# A nanobody against 7,8-dihydroneopterin aldolase

The starting design was a 113-residue nanobody (VHH), modelled with its three CDR loops against helices and adjoining loops of 7,8-dihydroneopterin aldolase from a Dehalococcoidia bacterium.

Target: MNPSDKIVLEGMQFYGYHGVHAEERVLGQSFIVDIEIVLDLRPAGLSDDIGDTLSYSVVYAIVKGEVEGPSKSLLESLAEGIAQKVISNDIVVSTTVRVRKANPPIKGAVVSTVGIEIYRTKNCDY

Starting design: QVQLQESGGGLVQPGGSLRLSCAASGTDSKIYGWGWYRQAPGKERELVASILDEGYIYYAESVEGRFTISRDNVKNTLYLQMNSLKPEDTAMYYCRDFLYRSWGQGTQVTVSS

Backbone model:
Amino acid sequence: MNPSDKIVLEGMQFYGYHGVHAEERVLGQSFIVDIEIVLDLRPAGLSDDIGDTLSYSVVYAIVKGEVEGPSKSLLESLAEGIAQKVISNDIVVSTTVRVRKANPPIKGAVVSTVGIEIYRTKNCDY
Amino acid sequence: QVQLQESGGGLVQPGGSLRLSCAASGTDSKIYGWGWYRQAPGKERELVASILDEGYIYYAESVEGRFTISRDNVKNTLYLQMNSLKPEDTAMYYCRDFLYRSWGQGTQVTVSS
Repeated sequence: MNPSDKIVLEGMQFYGYHGVHAEERVLGQSFIVDIEIVLDLRPAGLSDDIGDTLSYSVVYAIVKGEVEGPSKSLLESLAEGIAQKVISNDIVVSTTVRVRKANPPIKGAVVSTVGIEIYRTKNCDY
Repeated sequence: QVQLQESGGGLVQPGGSLRLSCAASGTDSKIYGWGWYRQAPGKERELVASILDEGYIYYAESVEGRFTISRDNVKNTLYLQMNSLKPEDTAMYYCRDFLYRSWGQGTQVTVSS
């Protein structure tokens, strides 16, 4: 098995309260999430049955629930929660999750965004 | 992980109605999407209806207009209201979640004169 097949959701924006600074946890900000999910897409392509894939609408709901849910101090923790729910699907091989702050609270910095990206596979020991 | 338990099946005359229920429980019982499948004797299991977290609903052509899927997020329960039942609707009905892809044990629906 060597699938390059993937599900892709890019530029998902939600309002959340994640961060180490009190202003972030009180006032909140927009977060941008991108996700790639590797799995074999042929079964759903042949059956036309949503149960034979991982619906991108389900993925969207997972991400929305995590970003709009209880606040985390670190983006790494937020991304980990998203990745672990996605990888729990039995046909998913791996996922890449990127989380960015749209308006990063870095004093004096001139950046468009800041963020992190993680990669998780089903057989990785964490 | 999620565990699913169906109920509400039974014997009904053509034209009758039944309401199926599927209760979700387990370590992570939040459901992002789920649906009803059915399997008639000698046939493959088929998707009958589904509902996703954002409210998107799908129905198979054979049941559209007669069946209504709904959910109660407080009770963590999925429902299938089946009206105008036909002998062709006779099957074992299964609930399935779309994140873990777990199955329930099924509930029998029999439509006969």

Residues are numbered sequentially along each chain, not by an antibody scheme. Every structure and effect on binding here came from prediction, so each is a presumably reasonable guess and not a measurement.

In CDR1, Asp28 formed a salt bridge with target Lys85, and Tyr32 lay across a nonpolar helical patch at target Val58, Ala61 and Ile62. CDR2 met target Ile50, Ser57 and Ala61, while framework Tyr37 hydrogen-bonded to target Asp49. CDR3 spanned the target's Ile50 and Gly51, its Ile62, and its stretch from Ser88 to Ile91. Each variant was made from the working design, the best so far, and compared with it.

1. Glu54Tyr + Tyr100Trp changed a CDR2 residue that hydrogen-bonded to target Ser57 and a CDR3 residue that rested on target Ser88. The variant scored about level with the working design and was not kept. Tyr54 lay against target Tyr60, Ala61 and Lys64, while Trp100 stayed on Ser88 and added a hydrogen bond to it. Both rings seemed tolerated, although opposing effects could have cancelled.

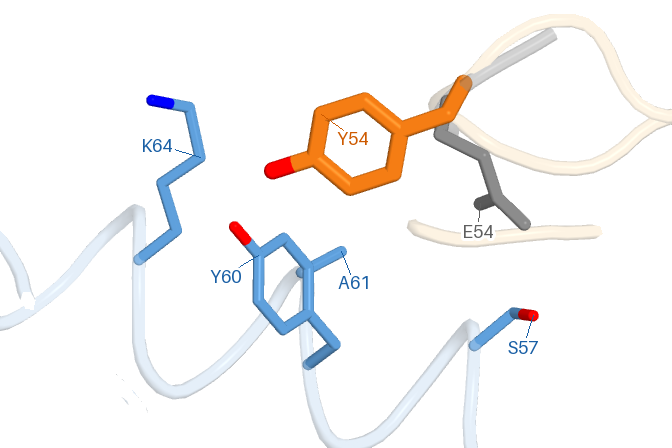
Glu54Tyr beside target Ser57, Tyr60, Ala61 and Lys64, with the old side chain in gray, the new one in orange and target residues in blue. Each close-up shows one of several predicted models, with close polar atoms joined by dashes; some don't hold up in repeat predictions, and the text doesn't count them.

2. Phe98Gly removed the CDR3 ring that covered target Ile50 and Gly51. By the model, this variant was far less likely to bind, and it could not be placed reliably on the target. Glycine probably left that loop surface uncovered and may also have loosened CDR3.

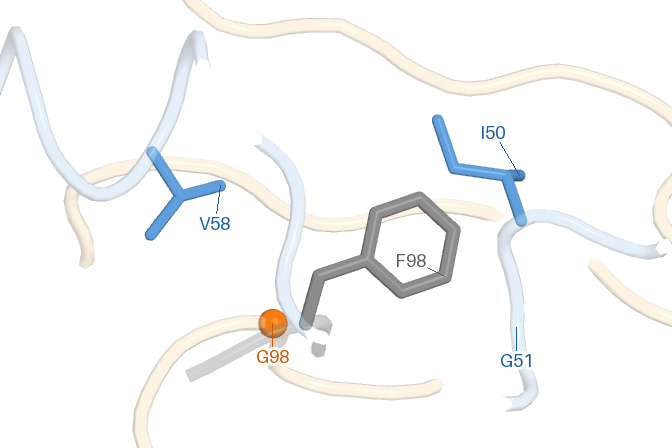
Phe98Gly with target Ile50, Gly51 and Val58.

3. Glu54Gln + Tyr100Asn put amides in place of the glutamate bonded to target Ser57 and the ring on target Ser88. The calculation strongly disfavored the pair and gave no dependable binding geometry. Losing the ring was a plausible cause, since asparagine covers much less surface, but this variant could not separate the two mutations.

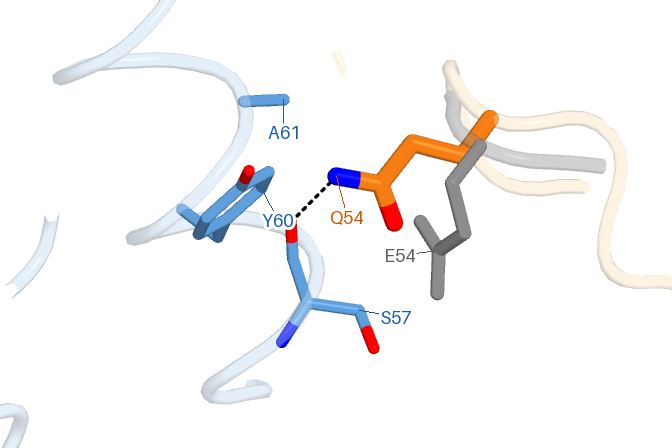
Glu54Gln with target Ser57, Tyr60 and Ala61.

4. Leu52Asp introduced a charge where CDR2 leaned on target Ile50. Predicted affinity was essentially unchanged, and the working design stayed. Asp52 of the binder only grazed target Ser57. Elsewhere, Glu54 reached target Tyr60 and the Phe98 backbone bonded to target Asn89, while Tyr32 lost its hydrogen bond to target Lys85 and Tyr37 its close packing with target Asp49. These gains and losses may have balanced.

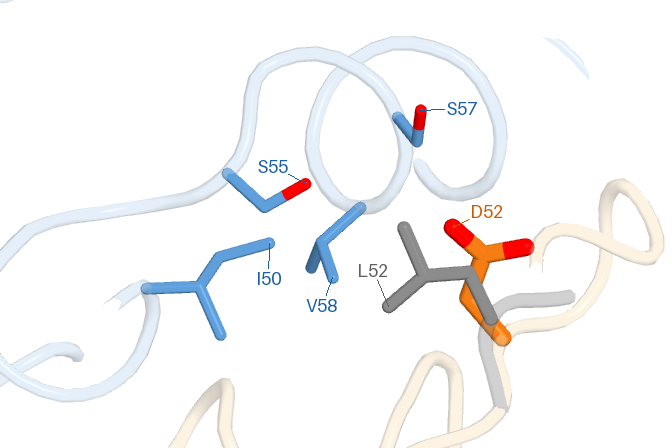
Leu52Asp with target Ile50, Ser55, Ser57 and Val58.

5. Tyr100Arg exchanged the ring on target Ser88 for a long, positive side chain. The variant scored below the working design. Arg100 made only glancing contact with target Ser88, Asn89 and Asp90, and formed no salt bridge with the aspartate. A flexible chain was apparently a poor substitute for a broad, rigid ring.

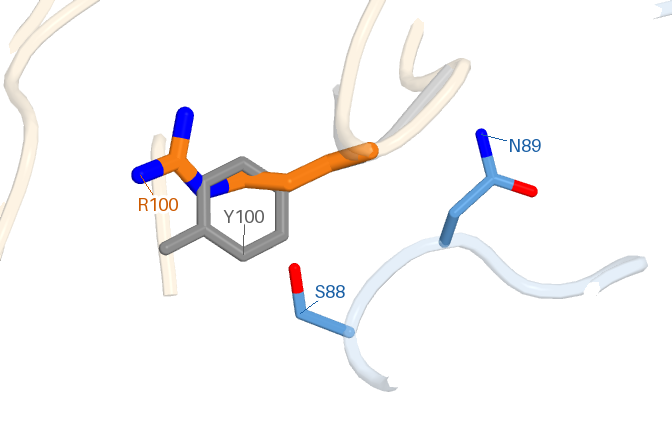
Tyr100Arg with target Ser88 and Asn89.

6. Leu99Tyr + Arg101Val altered two CDR3 residues. Leu99 had touched target Ile62 and made a backbone hydrogen bond to target Asn89. Arg101 had formed a salt bridge with target Asp90, bonded to the backbone of target Gly51 and lain against target Asn89 and Ile91. The pair was predicted to destabilize the complex severely, and no trustworthy arrangement emerged. Crowding by the tyrosine, loss of the arginine's polar bonds, or both could have been responsible.

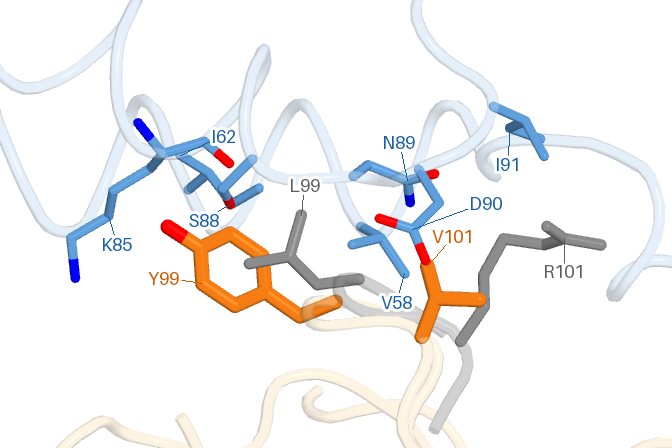
Leu99Tyr + Arg101Val with target Val58, Ile62, Lys85 and Ser88 through Ile91.

7. Arg101Ser shortened the side chain that linked target Gly51 and Asp90. It was expected to reduce affinity. Ser101 merely brushed target Asn89 and Asp90, and a new salt bridge from Arg96 to target Asp52 did not make up the difference. Serine presumably lacked the reach and charge to join the two target loops.

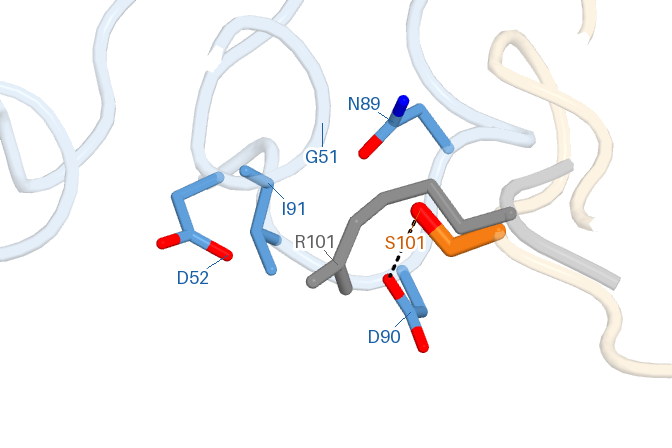
Arg101Ser with target Gly51, Asp52, Asn89, Asp90 and Ile91.

8. Leu99Asp placed a carboxylate where leucine had met target Ile62. The variant scored far below the working design, and its position on the target was uncertain. Aspartate could in principle still make the backbone bond to target Asn89, so the likelier problem was burying a charge against a nonpolar surface.

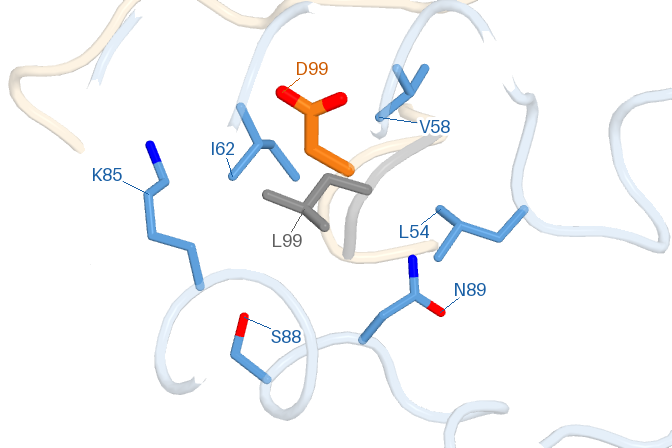
Leu99Asp with target Leu54, Val58, Ile62, Lys85, Ser88 and Asn89.

9. Ser50Gly + Arg96His changed a CDR2 serine that skimmed target Ile50 and a CDR3 arginine that bonded to the backbone of target Gly51. The calculation disfavored the variant. Neither new residue kept a consistent contact with the target. The Phe98 backbone gained a bond to target Asn89, but Tyr32 lost its bond to target Lys85 and Tyr37 its packing with target Asp49. Histidine was probably too short to replace arginine, though the glycine may also have contributed.

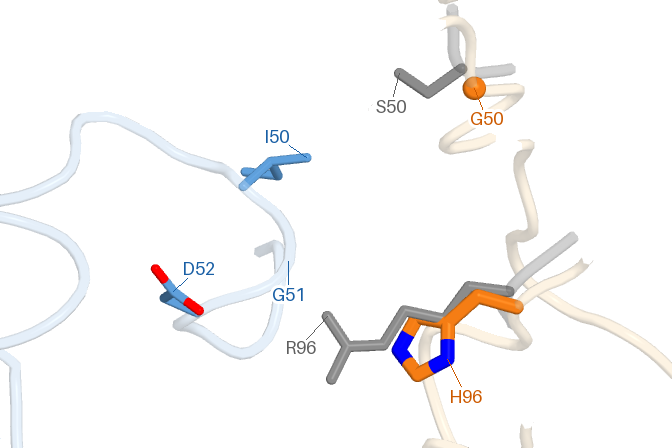
Ser50Gly + Arg96His with target Ile50, Gly51 and Asp52.

10. Phe98Tyr + Arg101Phe added a hydroxyl to the ring over target Ile50 and Gly51 and replaced the arginine paired with target Asp90. Binding was much less likely by the model, which found no convincing placement. Phenylalanine could supply none of the arginine's polar bonds. The drop exceeded that for Arg101Ser, which might reflect the bulky ring at 101 or the hydroxyl at 98.

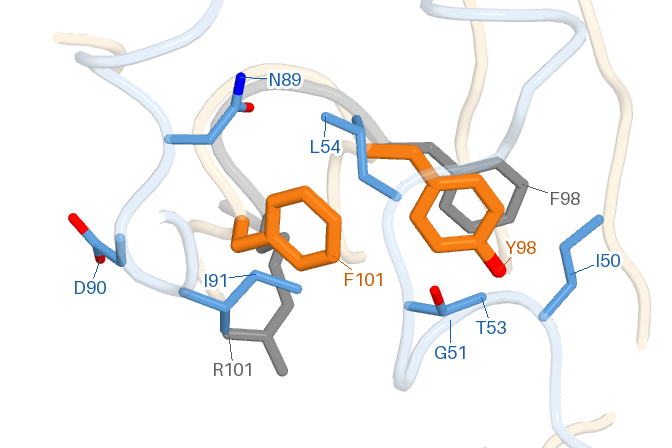
Phe98Tyr + Arg101Phe with target Ile50, Gly51, Thr53, Leu54, Asn89, Asp90 and Ile91.

11. Leu99Ile swapped the residue against target Ile62 for its isomer. This was expected to reduce affinity sharply, and the complex could not be modelled with confidence. Nonpolar character alone therefore seemed insufficient. Isoleucine branches next to the backbone, which may have spoiled the fit or disturbed the backbone bond to target Asn89.

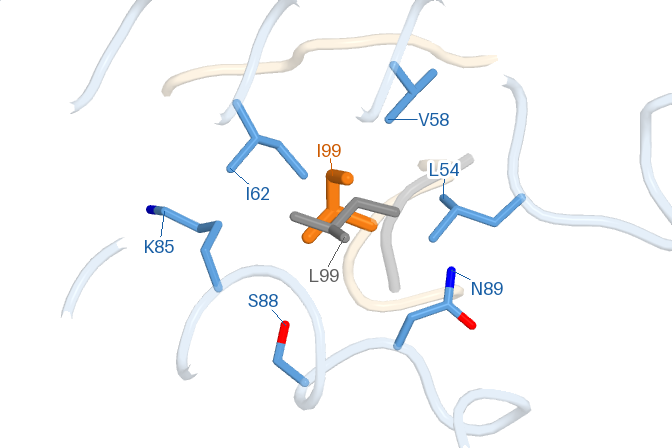
Leu99Ile with target Leu54, Val58, Ile62, Lys85, Ser88 and Asn89.

12. Tyr58Lys changed a CDR2 residue that had no lasting contact with the target. The calculation had no real preference, and the mutation was not carried forward. Lys58 also stayed clear of the target, which probably explained the tolerance. Tyr32 lost its hydrogen bond to target Lys85 at no evident cost.

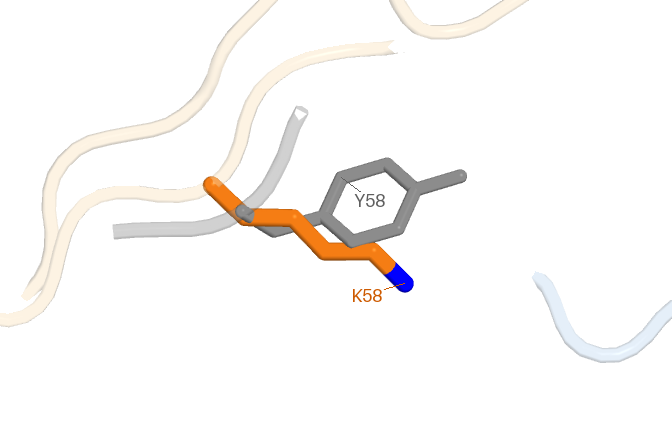
Tyr58Lys, with no target residue near enough to be drawn.

13. Asp53Trp + Arg101Thr replaced a CDR2 aspartate resting on target Ala61 and the arginine that bridged target Gly51 and Asp90. The pair was predicted to destabilize the complex. Trp53 contacted target Ala61 and Lys64, and Thr101 hydrogen-bonded to Asp90 but lacked the salt bridge and the link to Gly51. Given the similar result for Arg101Ser, losing the arginine was the likelier cause, and the tryptophan's own effect remained unknown.

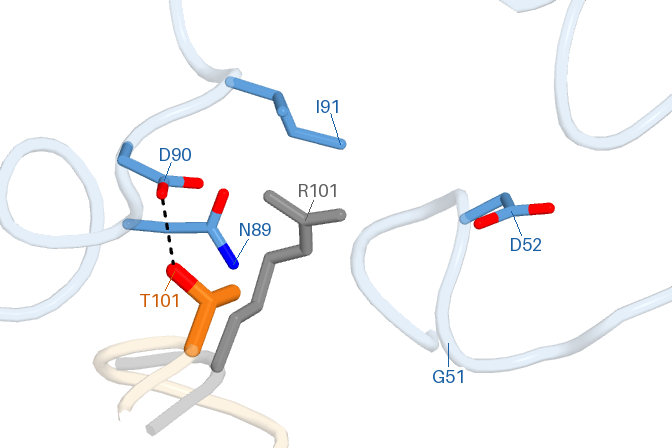
Arg101Thr with target Gly51, Asp52, Asn89, Asp90 and Ile91.

14. Tyr100Ser cut the ring on target Ser88 down to a small polar group. The variant scored far below the working design. Ser100 made no persistent contact with the target, and the salt bridge between Asp28 and target Lys85 disappeared. Together with the earlier mutations at 100, this suggested that a large aromatic residue helped seat this side of the interface.

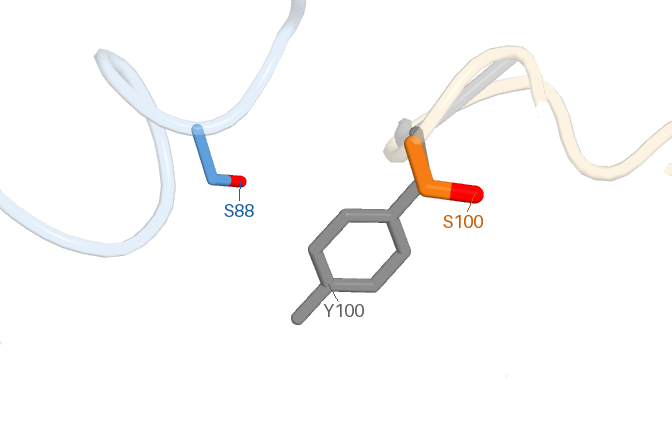
Tyr100Ser with target Ser88.

15. Leu52Met + Glu54Gln changed the CDR2 residues that touched target Ile50 and hydrogen-bonded to target Ser57. The calculation favored the pair, and it became the working design. Met52 kept the Ile50 contact and extended to Ser57, while Gln54 bonded to the Ser57 backbone. Methionine's reach and glutamine's ability to donate a hydrogen bond could each have helped, and neither was tested alone. The result also pointed to Tyr100Asn as the main liability in variant 3.

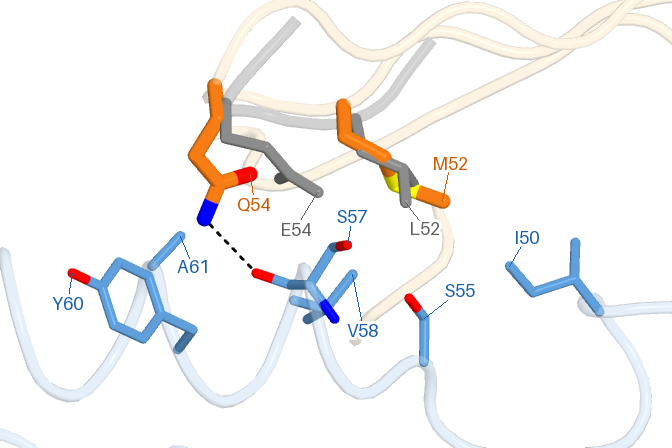
Leu52Met + Glu54Gln with target Ile50, Ser55, Ser57, Val58, Tyr60 and Ala61.

16. Asp53Met, made alongside Met52 and Gln54, replaced the carboxylate resting on target Ala61. It was expected to enhance affinity and was carried into the working design. Met53 touched the same alanine, so no new partner explained the gain. A nonpolar side chain probably suited the alanine's methyl group better and cost less to shield from water.

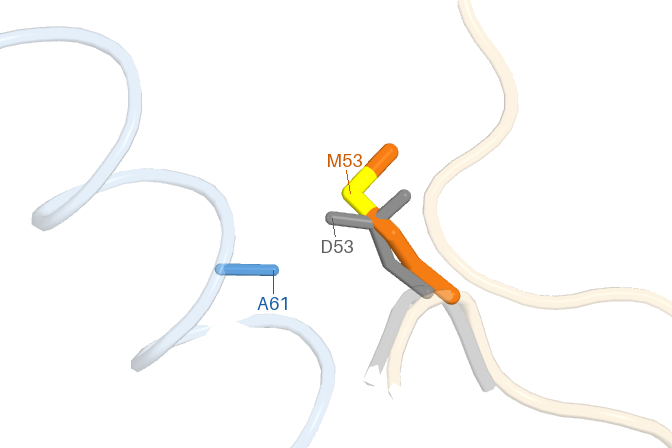
Asp53Met with target Ala61.

17. Tyr32Val shrank the CDR1 residue that covered target Val58, Ala61 and Ile62 and hydrogen-bonded to target Lys85. The variant was much less likely to bind, by the model. Val32 retained Val58 and Ala61 but reached neither Ile62 nor Lys85, and a new contact between Leu99 and target Val58 did not compensate. Since variants 4 and 12 had lost the Lys85 bond harmlessly, the ring's coverage probably mattered more than its hydroxyl.

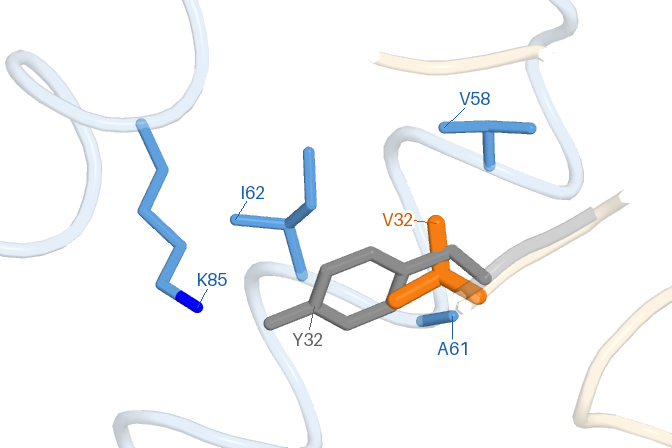
Tyr32Val with target Val58, Ala61, Ile62 and Lys85.

18. Tyr32Ile + Leu99Ser changed two residues that both contacted target Ile62 and Lys85 in the working design. The pair was predicted to destabilize the complex greatly and yielded no reliable structure for it. Both mutations removed nonpolar bulk from the same patch. Each position had already proved sensitive alone, so either could have accounted for the drop.

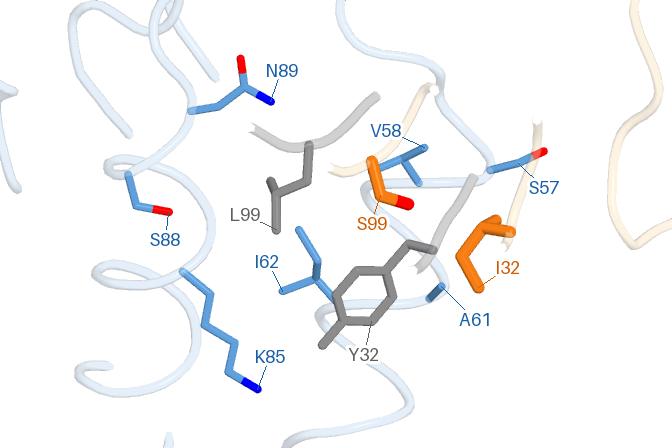
Tyr32Ile + Leu99Ser with target Ser57, Val58, Ala61, Ile62, Lys85, Ser88 and Asn89.

19. Tyr56Ile replaced a CDR2 ring that lightly touched target Ser57. The variant scored about the same as the working design and was not adopted. Ile56 made equally slight contact, while Gln54 gave up its bond and packing with Ser57 and lay against target Tyr60 instead. This edge of the interface appeared to accept more than one arrangement.

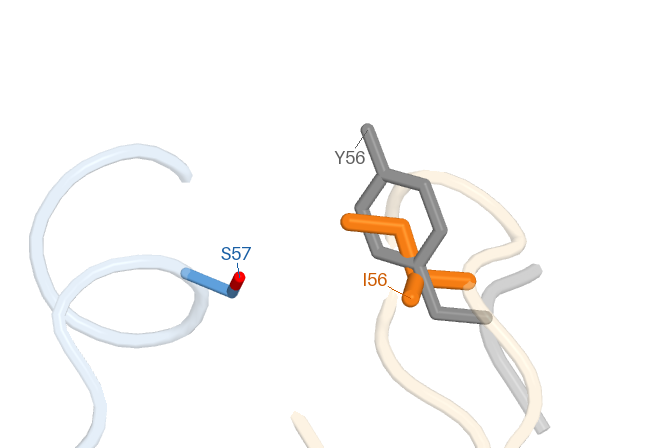
Tyr56Ile with target Ser57.

The best design overall was variant 16, which carried Leu52Met + Asp53Met + Glu54Gln. It scored above the starting design, and its interface was predicted with moderate confidence.

Final design: QVQLQESGGGLVQPGGSLRLSCAASGTDSKIYGWGWYRQAPGKERELVASIMMQGYIYYAESVEGRFTISRDNVKNTLYLQMNSLKPEDTAMYYCRDFLYRSWGQGTQVTVSS

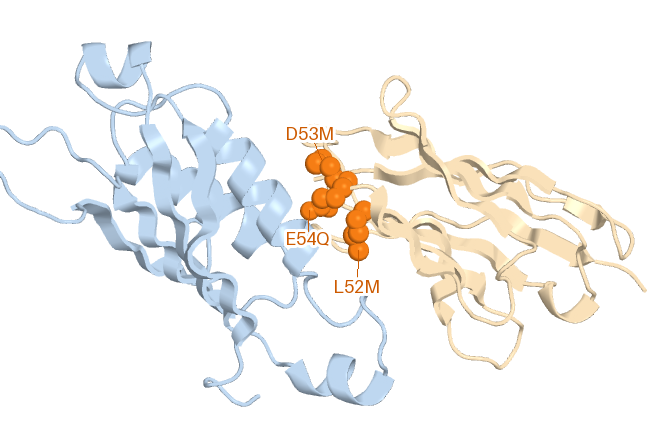
The whole final complex, with the target in pale blue, the binder in pale orange and the side chains that differ from the start as orange spheres.

Against this target, the predictions favored keeping the CDR1 and CDR3 core. The helical patch at target Val58, Ala61 and Ile62 was best covered by the ring of Tyr32 together with Leu99, where even isoleucine was disfavored. They also favored Phe98 over target Ile50 and Gly51, and a large aromatic at binder position 100 against target Ser88, with tryptophan apparently acceptable. Arg101 supplied the length and positive charge to connect target Asp90 with the Gly51 backbone. Arg96 seemed worth keeping too, though it was changed only as part of a pair, and the contacts of Asp28 and Tyr37 were never tested directly.

The predicted gains came from uncharged side chains in CDR2: methionine at 53 against target Ala61, and methionine at 52 paired with glutamine at 54 near target Ile50 and Ser57. Binder positions 56 and 58 tolerated the mutations tried. The changes to avoid, by these predictions, were shrinking the rings at binder positions 32, 98 or 100, putting charge or branching next to the backbone at 99, and giving up the arginine at 101.